The binder covers a surface of β-strands, bordered by loops and one side of a helix, on a bacterial DUF3870 domain-containing protein. It is a 76-residue minibinder that meets this surface with its second and third helices.

Target sequence: MKEIKTVYFISYAKLPNNTSAGALLDYIGLGLYIDYQSGMIEDVAITLLTDEAKLYLKDLMVGFNLHERPLDELVQRIEFHYHGMSQKAIIVVLKAVYERYCHWKKENPTI

Starting binder: GMSEEEIQQLYDDLAEASMARAKSDEGFTQRKAFSEMPALTLALLASANEKEAEAILKAMNDFQDKMNLFFIKYYN

The predicted pose of the binder on its target:
């Protein structure tokens, strides 16, 4: 009965700062809880956004199946629905998390 | 600042502590182990130069790999 089917990957990206040299606190983190058997995104963790923005983005991503659909479909959903200043950074981090997940699957084929 | 080795050791120590806590504290779940780590990473990044930031993110990735494997192998 007790079976762990979830993995977690988070990545960070620096937000654009075209006028300041010292904005090191401007990292955004995006983490995905993924059912590695089905490919379903079960939950999303985001740093540095308002609670409203986090919930909105979570609603866009939870339930998306990474094995059944190309990541570009999720990227396009974010591009269409989320127009905050962090949009591009979120997409960069999402792709990084996806790459980490795909690499992990290749390194752990018997799991 | 911290050296790459000191940064890696910090995350290795966190992994060991988290694994031990997961074995002894029924309330310390996989979700809890991962939900608390972003605050550490952001705090370290806040004062990191570019080289240190790279080392922090690398150590954090290694931590995640260790913890993912731990939860799967230990509980399955």
């Amino acid at each position: 009965m007790k079976e762990i089917k979830t993995v977690y990957f988070i990545s960070y990206a620096k937000l654009p700062n075209n006028t300041s040299a010292g904005a090191l606190l401007d990292y955004i983190g995006l983490g995905l809880y993924i059912d590695y058997q089905s490919g379903m995104i079960e939950d999303v963790a985001i740093t540095l956004l308002t609670d409203e923005a986090k919930l909105y983005l979570k609603d866009l991503m939870v339930g998306f199946n990474l094995h059944e659909r190309p990541l570009d479909e999720l990227v396009q959903r974010i591009e269409f629905h989320y127009h905050g200043m962090s949009q591009k950074a979120i997409i960069v981090v999402l792709k990084a998390v996806y790459e980490r997940y795909c690499h992990w699957k290749k390194e752990n084929p018997t799991i | 600042g911290m050296s790459e080795e000191e940064i890696q050791q910090l995350y290795d120590d966190l992994a060991e502590a988290s694994m031990a806590r997961a074995k002894s504290d029924e309330g310390f779940t996989q979700r809890k182990a991962f939900s608390e780590m972003p605050a550490l990473t952001l705090a370290l990044l806040a004062s990191a130069n570019e080289k240190e930031a790279e080392a922090i993110l690398k150590a954090m990735n290694d931590f995640q790999d260790k913890m993912n494997l731990f939860f799967i192998k230990y509980y399955n």

Every structure and every effect on binding described here is computed, not measured. Each candidate makes one or two replacements in the template, the best binder so far, and is compared with it.

## Candidate 1

Does E26P with N61D weaken or strengthen association with the target?

Result: It is predicted to strengthen it, and becomes the template. On helix 3, Asp61 keeps asparagine's backbone hydrogen bond to target Arg100 and adds a salt bridge. Loop position 26 has no lasting target contact either way, though proline may stiffen the loop. Either replacement could be responsible.

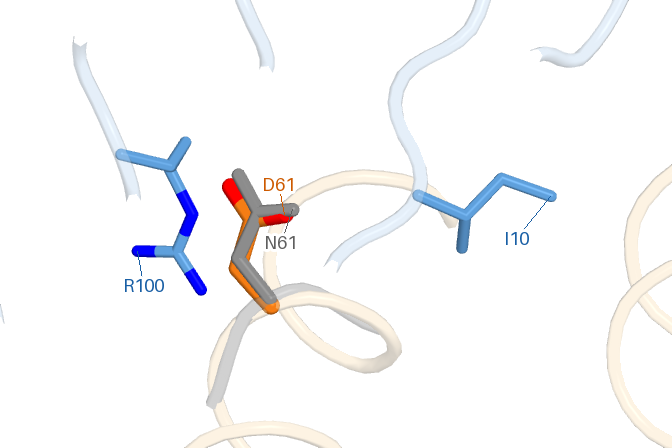
N61D beside target Ile10 and Arg100, with the old side chain gray, the new one orange and target residues blue. These views use one predicted model apiece and draw its polar contacts as dashes; a bond that most other predictions lack is treated as absent in the text.

## Candidate 2

Does A53I damage the interface?

Result: Yes, predicted binding suffers, so the template stays. Like alanine, Ile53 on helix 3 only grazes target Tyr27. Some contacts form elsewhere, but binder Leu42 loses that tyrosine and Asp61 loses its backbone hydrogen bond to target Arg100. The extra bulk may shift the helices.

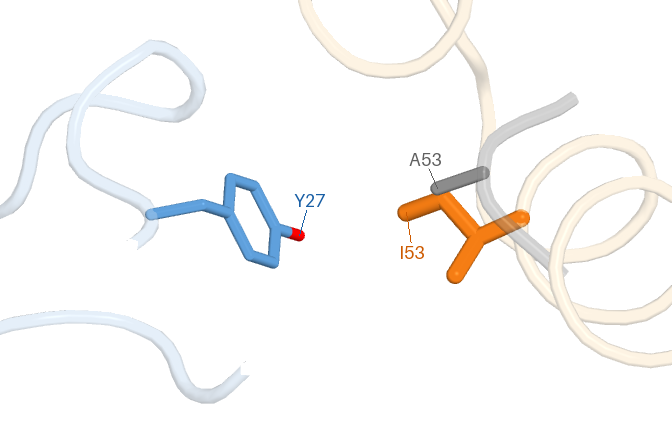
A53I beside target Tyr27.

## Candidate 3

Is L42V with A46R worth synthesizing for tighter binding?

Result: Probably not; modelled binding looks unchanged. On helix 2, the shorter Val42 keeps target Tyr12 and Thr47 but loses Tyr27. Arg46 forms a salt bridge with target Asp26, where alanine only brushed target Leu24. The changes may cancel, or both may matter little.

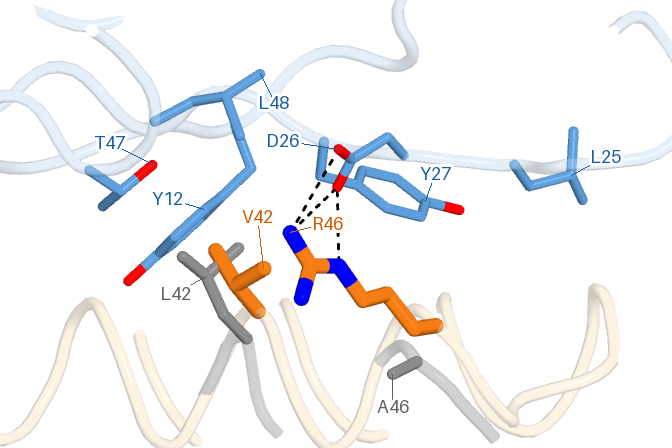
L42V and A46R with target Tyr12, Asp26, Tyr27 and Thr47.

## Candidate 4

Does I72V with Y75V lose affinity?

Result: Yes, predicted affinity falls. Near the end of helix 3, Val72 still meets target Tyr36, Trp104 and Ile111, and Val75 still meets target Ile4. With the same partners retained, the smaller side chains may simply cover them less fully.

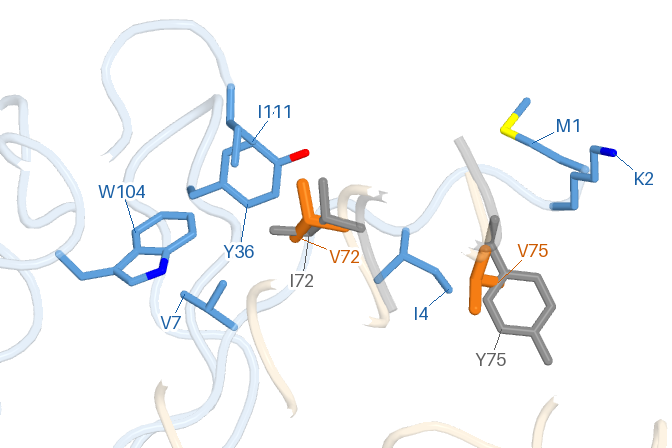
I72V and Y75V with target Ile4, Tyr36, Trp104 and Ile111.

## Candidate 5

Does M37F with N68S weaken or strengthen association?

Result: It weakens it greatly in the model. On helix 3, Ser68 keeps asparagine's hydrogen bond to the backbone of target Tyr8 but no longer rests against Val7. On helix 2, Phe37 gives up methionine's faint contact with target Tyr12. Both lose contact, so the blame cannot be assigned.

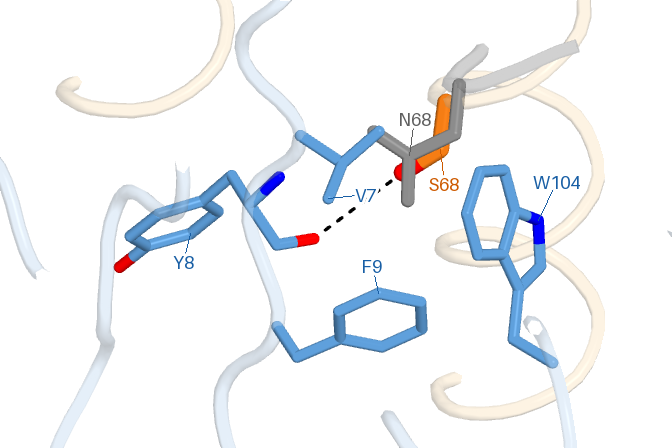
N68S with target Val7, Tyr8, Phe9 and Trp104.

## Candidate 6

Does I72V alone harm the interface?

Result: Yes, binding is expected to suffer. Valine retains target Tyr36, Trp104 and Ile111 but has one carbon fewer, and probably fills this hydrophobic patch less well. This replacement could account for candidate 4's loss, leaving the effect of Y75V unknown.

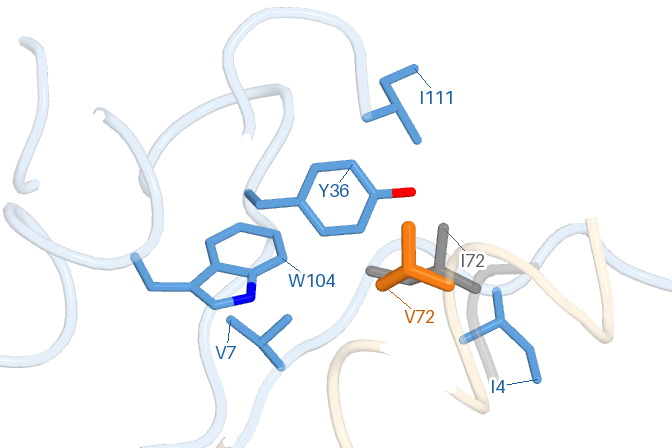
I72V with target Tyr36, Trp104 and Ile111.

## Candidate 7

Is Q64E worth making for tighter binding?

Result: Probably not; the prediction hardly moves. Like glutamine, Glu64 on helix 3 lies against target Phe9 and Ile10 and hydrogen-bonds to the Ile10 backbone. It adds a salt bridge to target Arg100, but binder Asp61 and Asp65 already pair with that arginine, so another acid may be redundant.

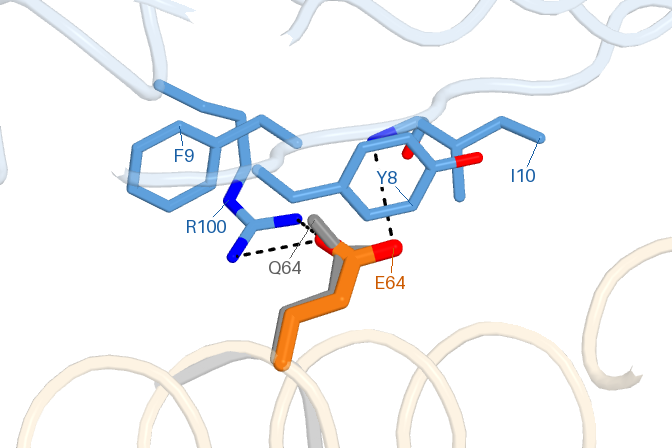
Q64E with target Phe9, Ile10 and Arg100.

## Candidate 8

Does M60A cost affinity?

Result: No, it gains predicted affinity and becomes the template. Met60 on helix 3 touches target Ile10, whereas alanine has no lasting partner. Elsewhere, binder Phe34 picks up target Tyr33. Removing a long, flexible side chain may let the helices settle better, though the contacts do not establish this.

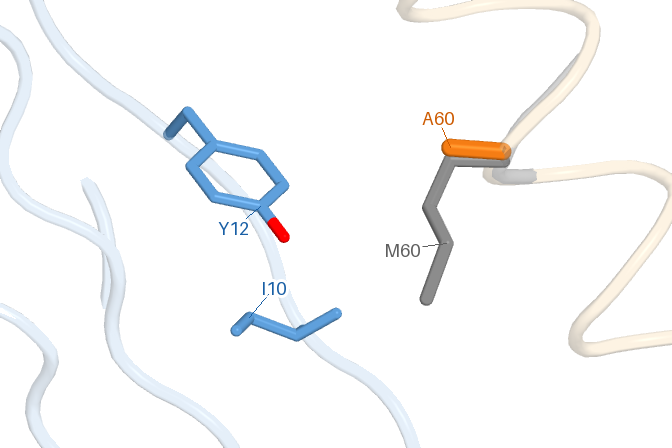
M60A beside target Ile10 and Tyr12.

## Candidate 9

Does P38F with L42Y loosen or tighten the association?

Result: It is predicted to loosen it greatly. On helix 2, Phe38 extends proline's contact with target Ile10 to Tyr12 and Thr47. Tyr42 keeps only Thr47, losing leucine's contacts with target Tyr12 and Tyr27. Binder Gln30 and Phe34 also lose contacts, suggesting that two rings a turn apart crowd the helix against the strands.

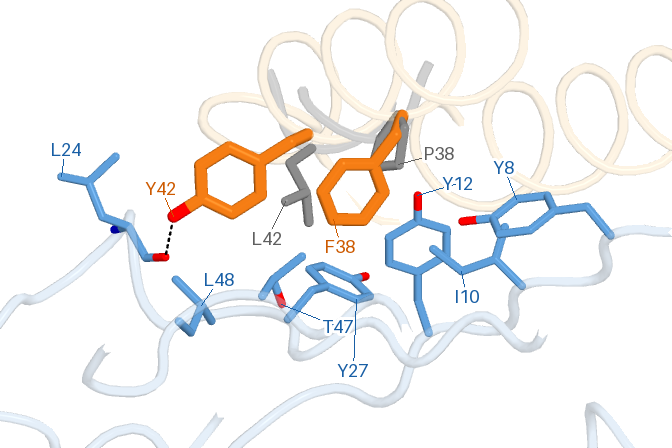
P38F and L42Y with target Ile10, Tyr12, Tyr27 and Thr47.

## Candidate 10

Does T41V damage the interface?

Result: Yes, computed binding suffers. Threonine and valine are similar in shape, and both rest on target Tyr12 from helix 2. Binder Gln64 loses its packing against target Ile10. Threonine's hydroxyl may suit this spot better than a methyl, but no lost hydrogen bond to the target explains the result.

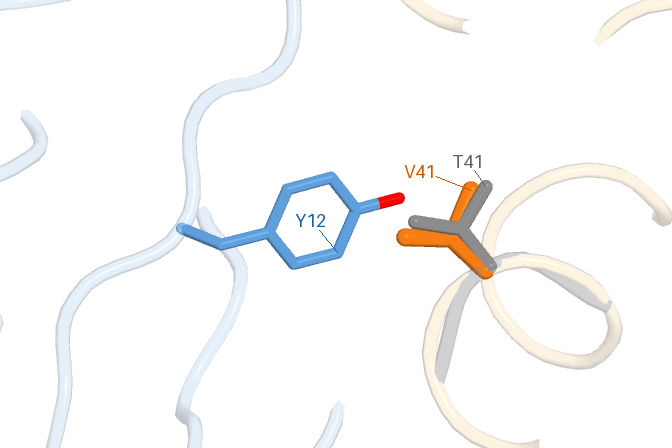
T41V beside target Tyr12.

## Candidate 11

Is P38D with F71L worth synthesizing for tighter binding?

Result: Yes, it is predicted to bind better and becomes the template. Asp38 trades proline's contact with target Ile10 for packing and a hydrogen bond with target Tyr8. On helix 3, Leu71 settles against target Ile4, which phenylalanine only skimmed.

Binder Gln30 also gains target Ile4, Tyr33 and another hydrogen bond to Thr6, while a few packing contacts lapse, including binder Leu42 with target Tyr12. Both replacements look useful, but neither is tested alone.

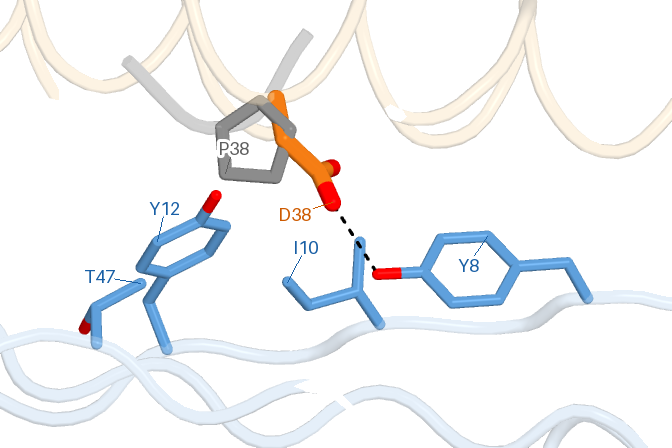
P38D with target Tyr8, Ile10, Tyr12 and Thr47.

## Candidate 12

Does N68Y with N76F lose affinity?

Result: Yes, predicted affinity drops sharply. Tyr68 keeps the backbone hydrogen bond to target Tyr8 and spreads over Val7, Tyr8 and Phe9. At the binder's C-terminus, Phe76 leans on target Tyr36 but cannot make asparagine's hydrogen bonds to that residue and the Ile4 backbone. Binder Ile72 also loses Tyr36. The added ring contacts apparently fail to repay these losses.

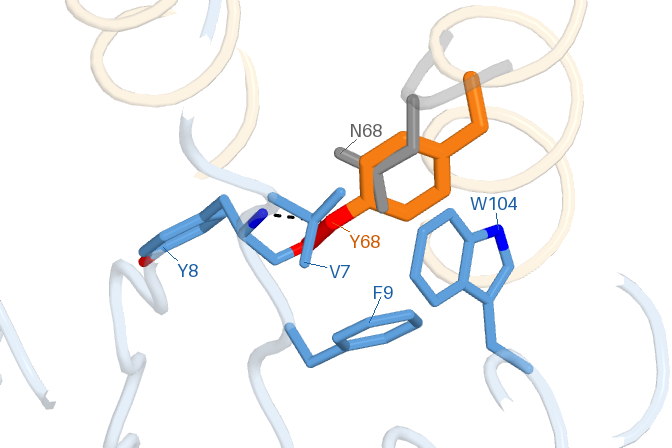
N68Y with target Val7, Tyr8, Phe9 and Trp104.

## Candidate 13

Does E50F with N68M weaken or strengthen association?

Result: It is predicted to weaken it greatly, and the binder cannot be placed reliably, so its new contacts are unknown. The replacements remove the salt bridge from Glu50 on helix 3 to target Lys14, and the Asn68 amide beside the target's strand. Either could matter, though every candidate so far that alters Asn68 fares much worse.

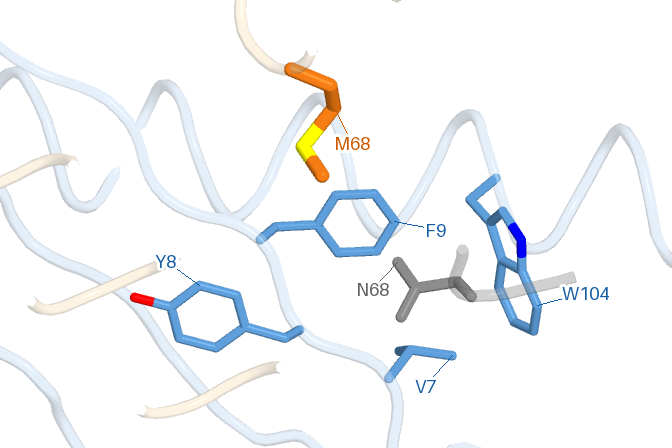
N68M, laid onto the template's pose, with target Val7, Tyr8, Phe9 and Trp104.

## Candidate 14

Does L57V with Q64I hurt the interface?

Result: No, modelled binding holds, and the template stays. On helix 3, Val57 nearly loses leucine's contact with target Tyr12. Ile64 keeps target Phe9 but gives up hydrogen bonds to the Ile10 backbone and Arg100. These contacts seem dispensable, although hydrophobic burial of isoleucine might compensate.

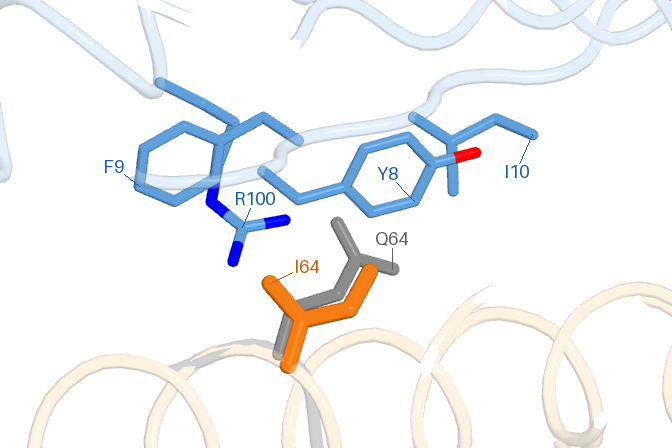
Q64I with target Phe9, Ile10 and Arg100.

## Candidate 15

Is A46G with D61M worth making for tighter binding?

Result: Probably not; predicted binding is about the same. Gly46 loses only a glancing contact with target Leu24. Met61 still lies along target Arg100, but its position's hydrogen bond and salt bridge disappear, as does the bridge from binder Asp65. Nonpolar contact may substitute for charge here, which cautions against crediting candidate 1's gain to a salt bridge.

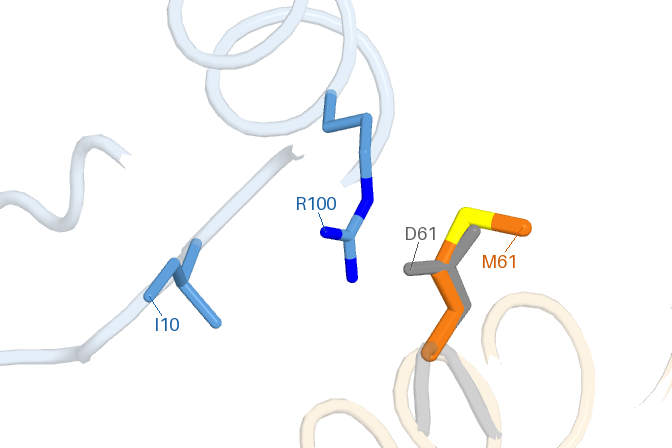
D61M beside target Ile10 and Arg100.

## Candidate 16

Does F34V with E50D give up affinity?

Result: Yes, affinity is expected to fall. Val34 on helix 2 still touches target Tyr8, and Asp50 still pairs with target Lys14. However, binder Gln30 loses target Ile4, Tyr33 and a hydrogen bond to Thr6. The phenylalanine ring a turn away may help position it, though E50D could contribute too.

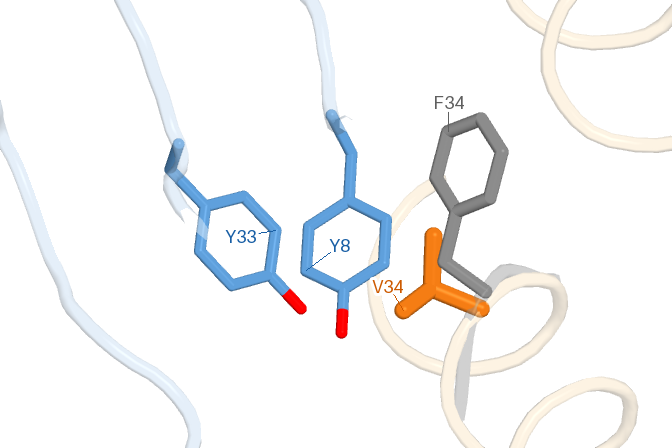
F34V with target Tyr8 and Tyr33.

## Candidate 17

Does R31E with F34L weaken or strengthen association?

Result: It weakens it in the prediction. Arg31 on helix 2 lies against target Tyr33 and forms a salt bridge with target Asp43. Glutamate loses the bridge, hardly reaches the tyrosine and brings a like charge toward the aspartate. Leu34 keeps target Tyr8. Charge reversal is a plausible cause, but the lost ring may also matter.

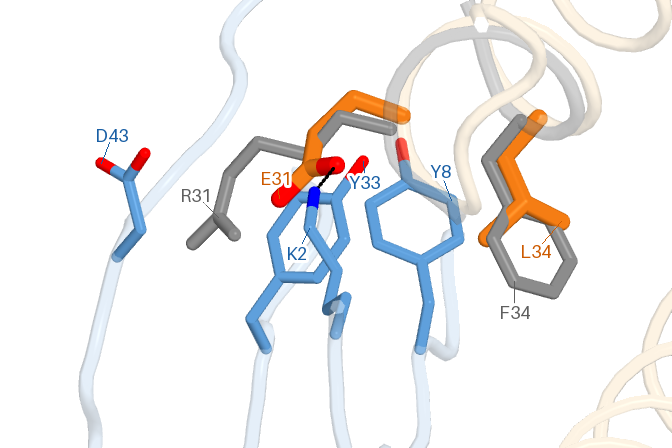
R31E and F34L with target Tyr8, Tyr33 and Asp43.

## Candidate 18

Does E50R damage the interface?

Result: No, computed binding holds, and the template stays. Arginine loses the salt bridge to target Lys14 and finds no other lasting partner. The bridge seems to contribute little, perhaps because the long side chain can turn toward solvent.

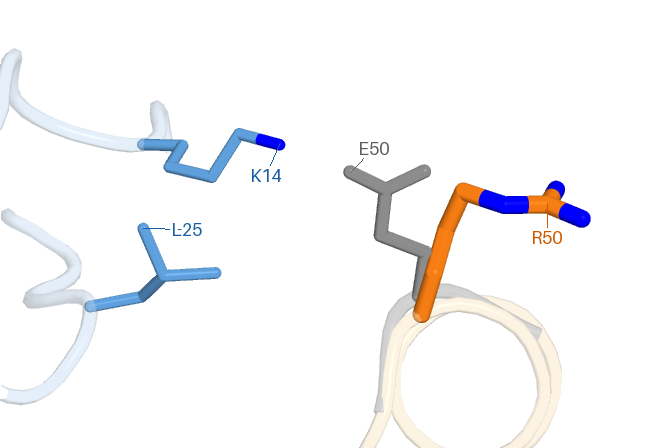
E50R beside target Lys14 and Leu25.

## Candidate 19

Is E50G with A53V worth synthesizing for tighter binding?

Result: Probably not; predicted binding looks unchanged. Gly50 again removes the bridge to target Lys14. Val53 makes fuller contact with target Tyr27 than alanine does, and binder Ile72 gains target Ile4, without net benefit. The repeated tolerance at position 50 points toward N68M in candidate 13, without proving it.

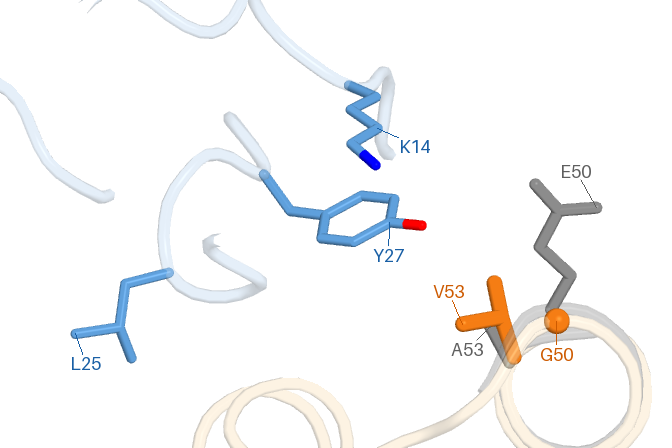
E50G and A53V with target Lys14, Leu25 and Tyr27.

## The final design

Candidate 11 is the best overall, carrying E26P, P38D, M60A, N61D and F71L. Its interface is modelled with confidence, and it is predicted to bind far better than the starting binder.

Final binder: GMSEEEIQQLYDDLAEASMARAKSDPGFTQRKAFSEMDALTLALLASANEKEAEAILKAADDFQDKMNLFLIKYYN

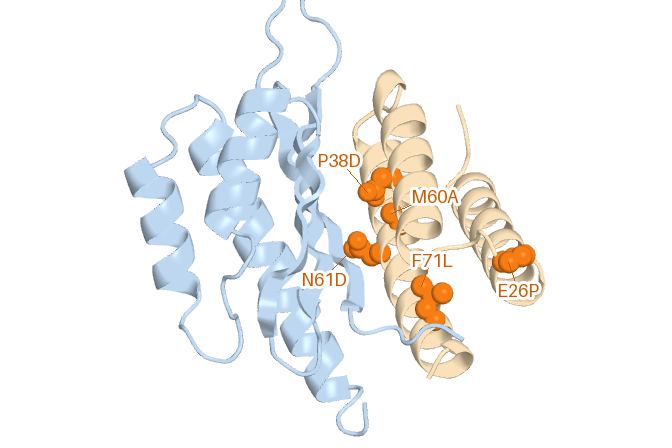
The final complex, with the target pale blue, the binder pale orange and side chains that differ from the start as orange spheres.

## What this target wants

On binder helix 3, the predictions favor isoleucine over valine at 72, against target Tyr36, Trp104 and Ile111, and alanine over methionine at 60. They also favor keeping the amides of Asn68 and Asn76, which hydrogen-bond to the target's backbone, although these are only ever replaced in pairs with other positions.

On helix 2, they favor Thr41 at target Tyr12. Paired replacements suggest keeping positively charged Arg31 by target Asp43 and aromatic Phe34 on target Tyr8, with Gln30 nearby bonding to target Thr6. Small, polar Asp38 at target Tyr8 and aliphatic Leu71 at target Ile4 are favored together.

Binder positions 46, 50, 57, 61 and 64 tolerate change, and extra salt bridges do not reliably improve predicted binding. The predictions argue against isoleucine at 53, large rings at both 38 and 42, and trading the two asparagines for aromatic bulk.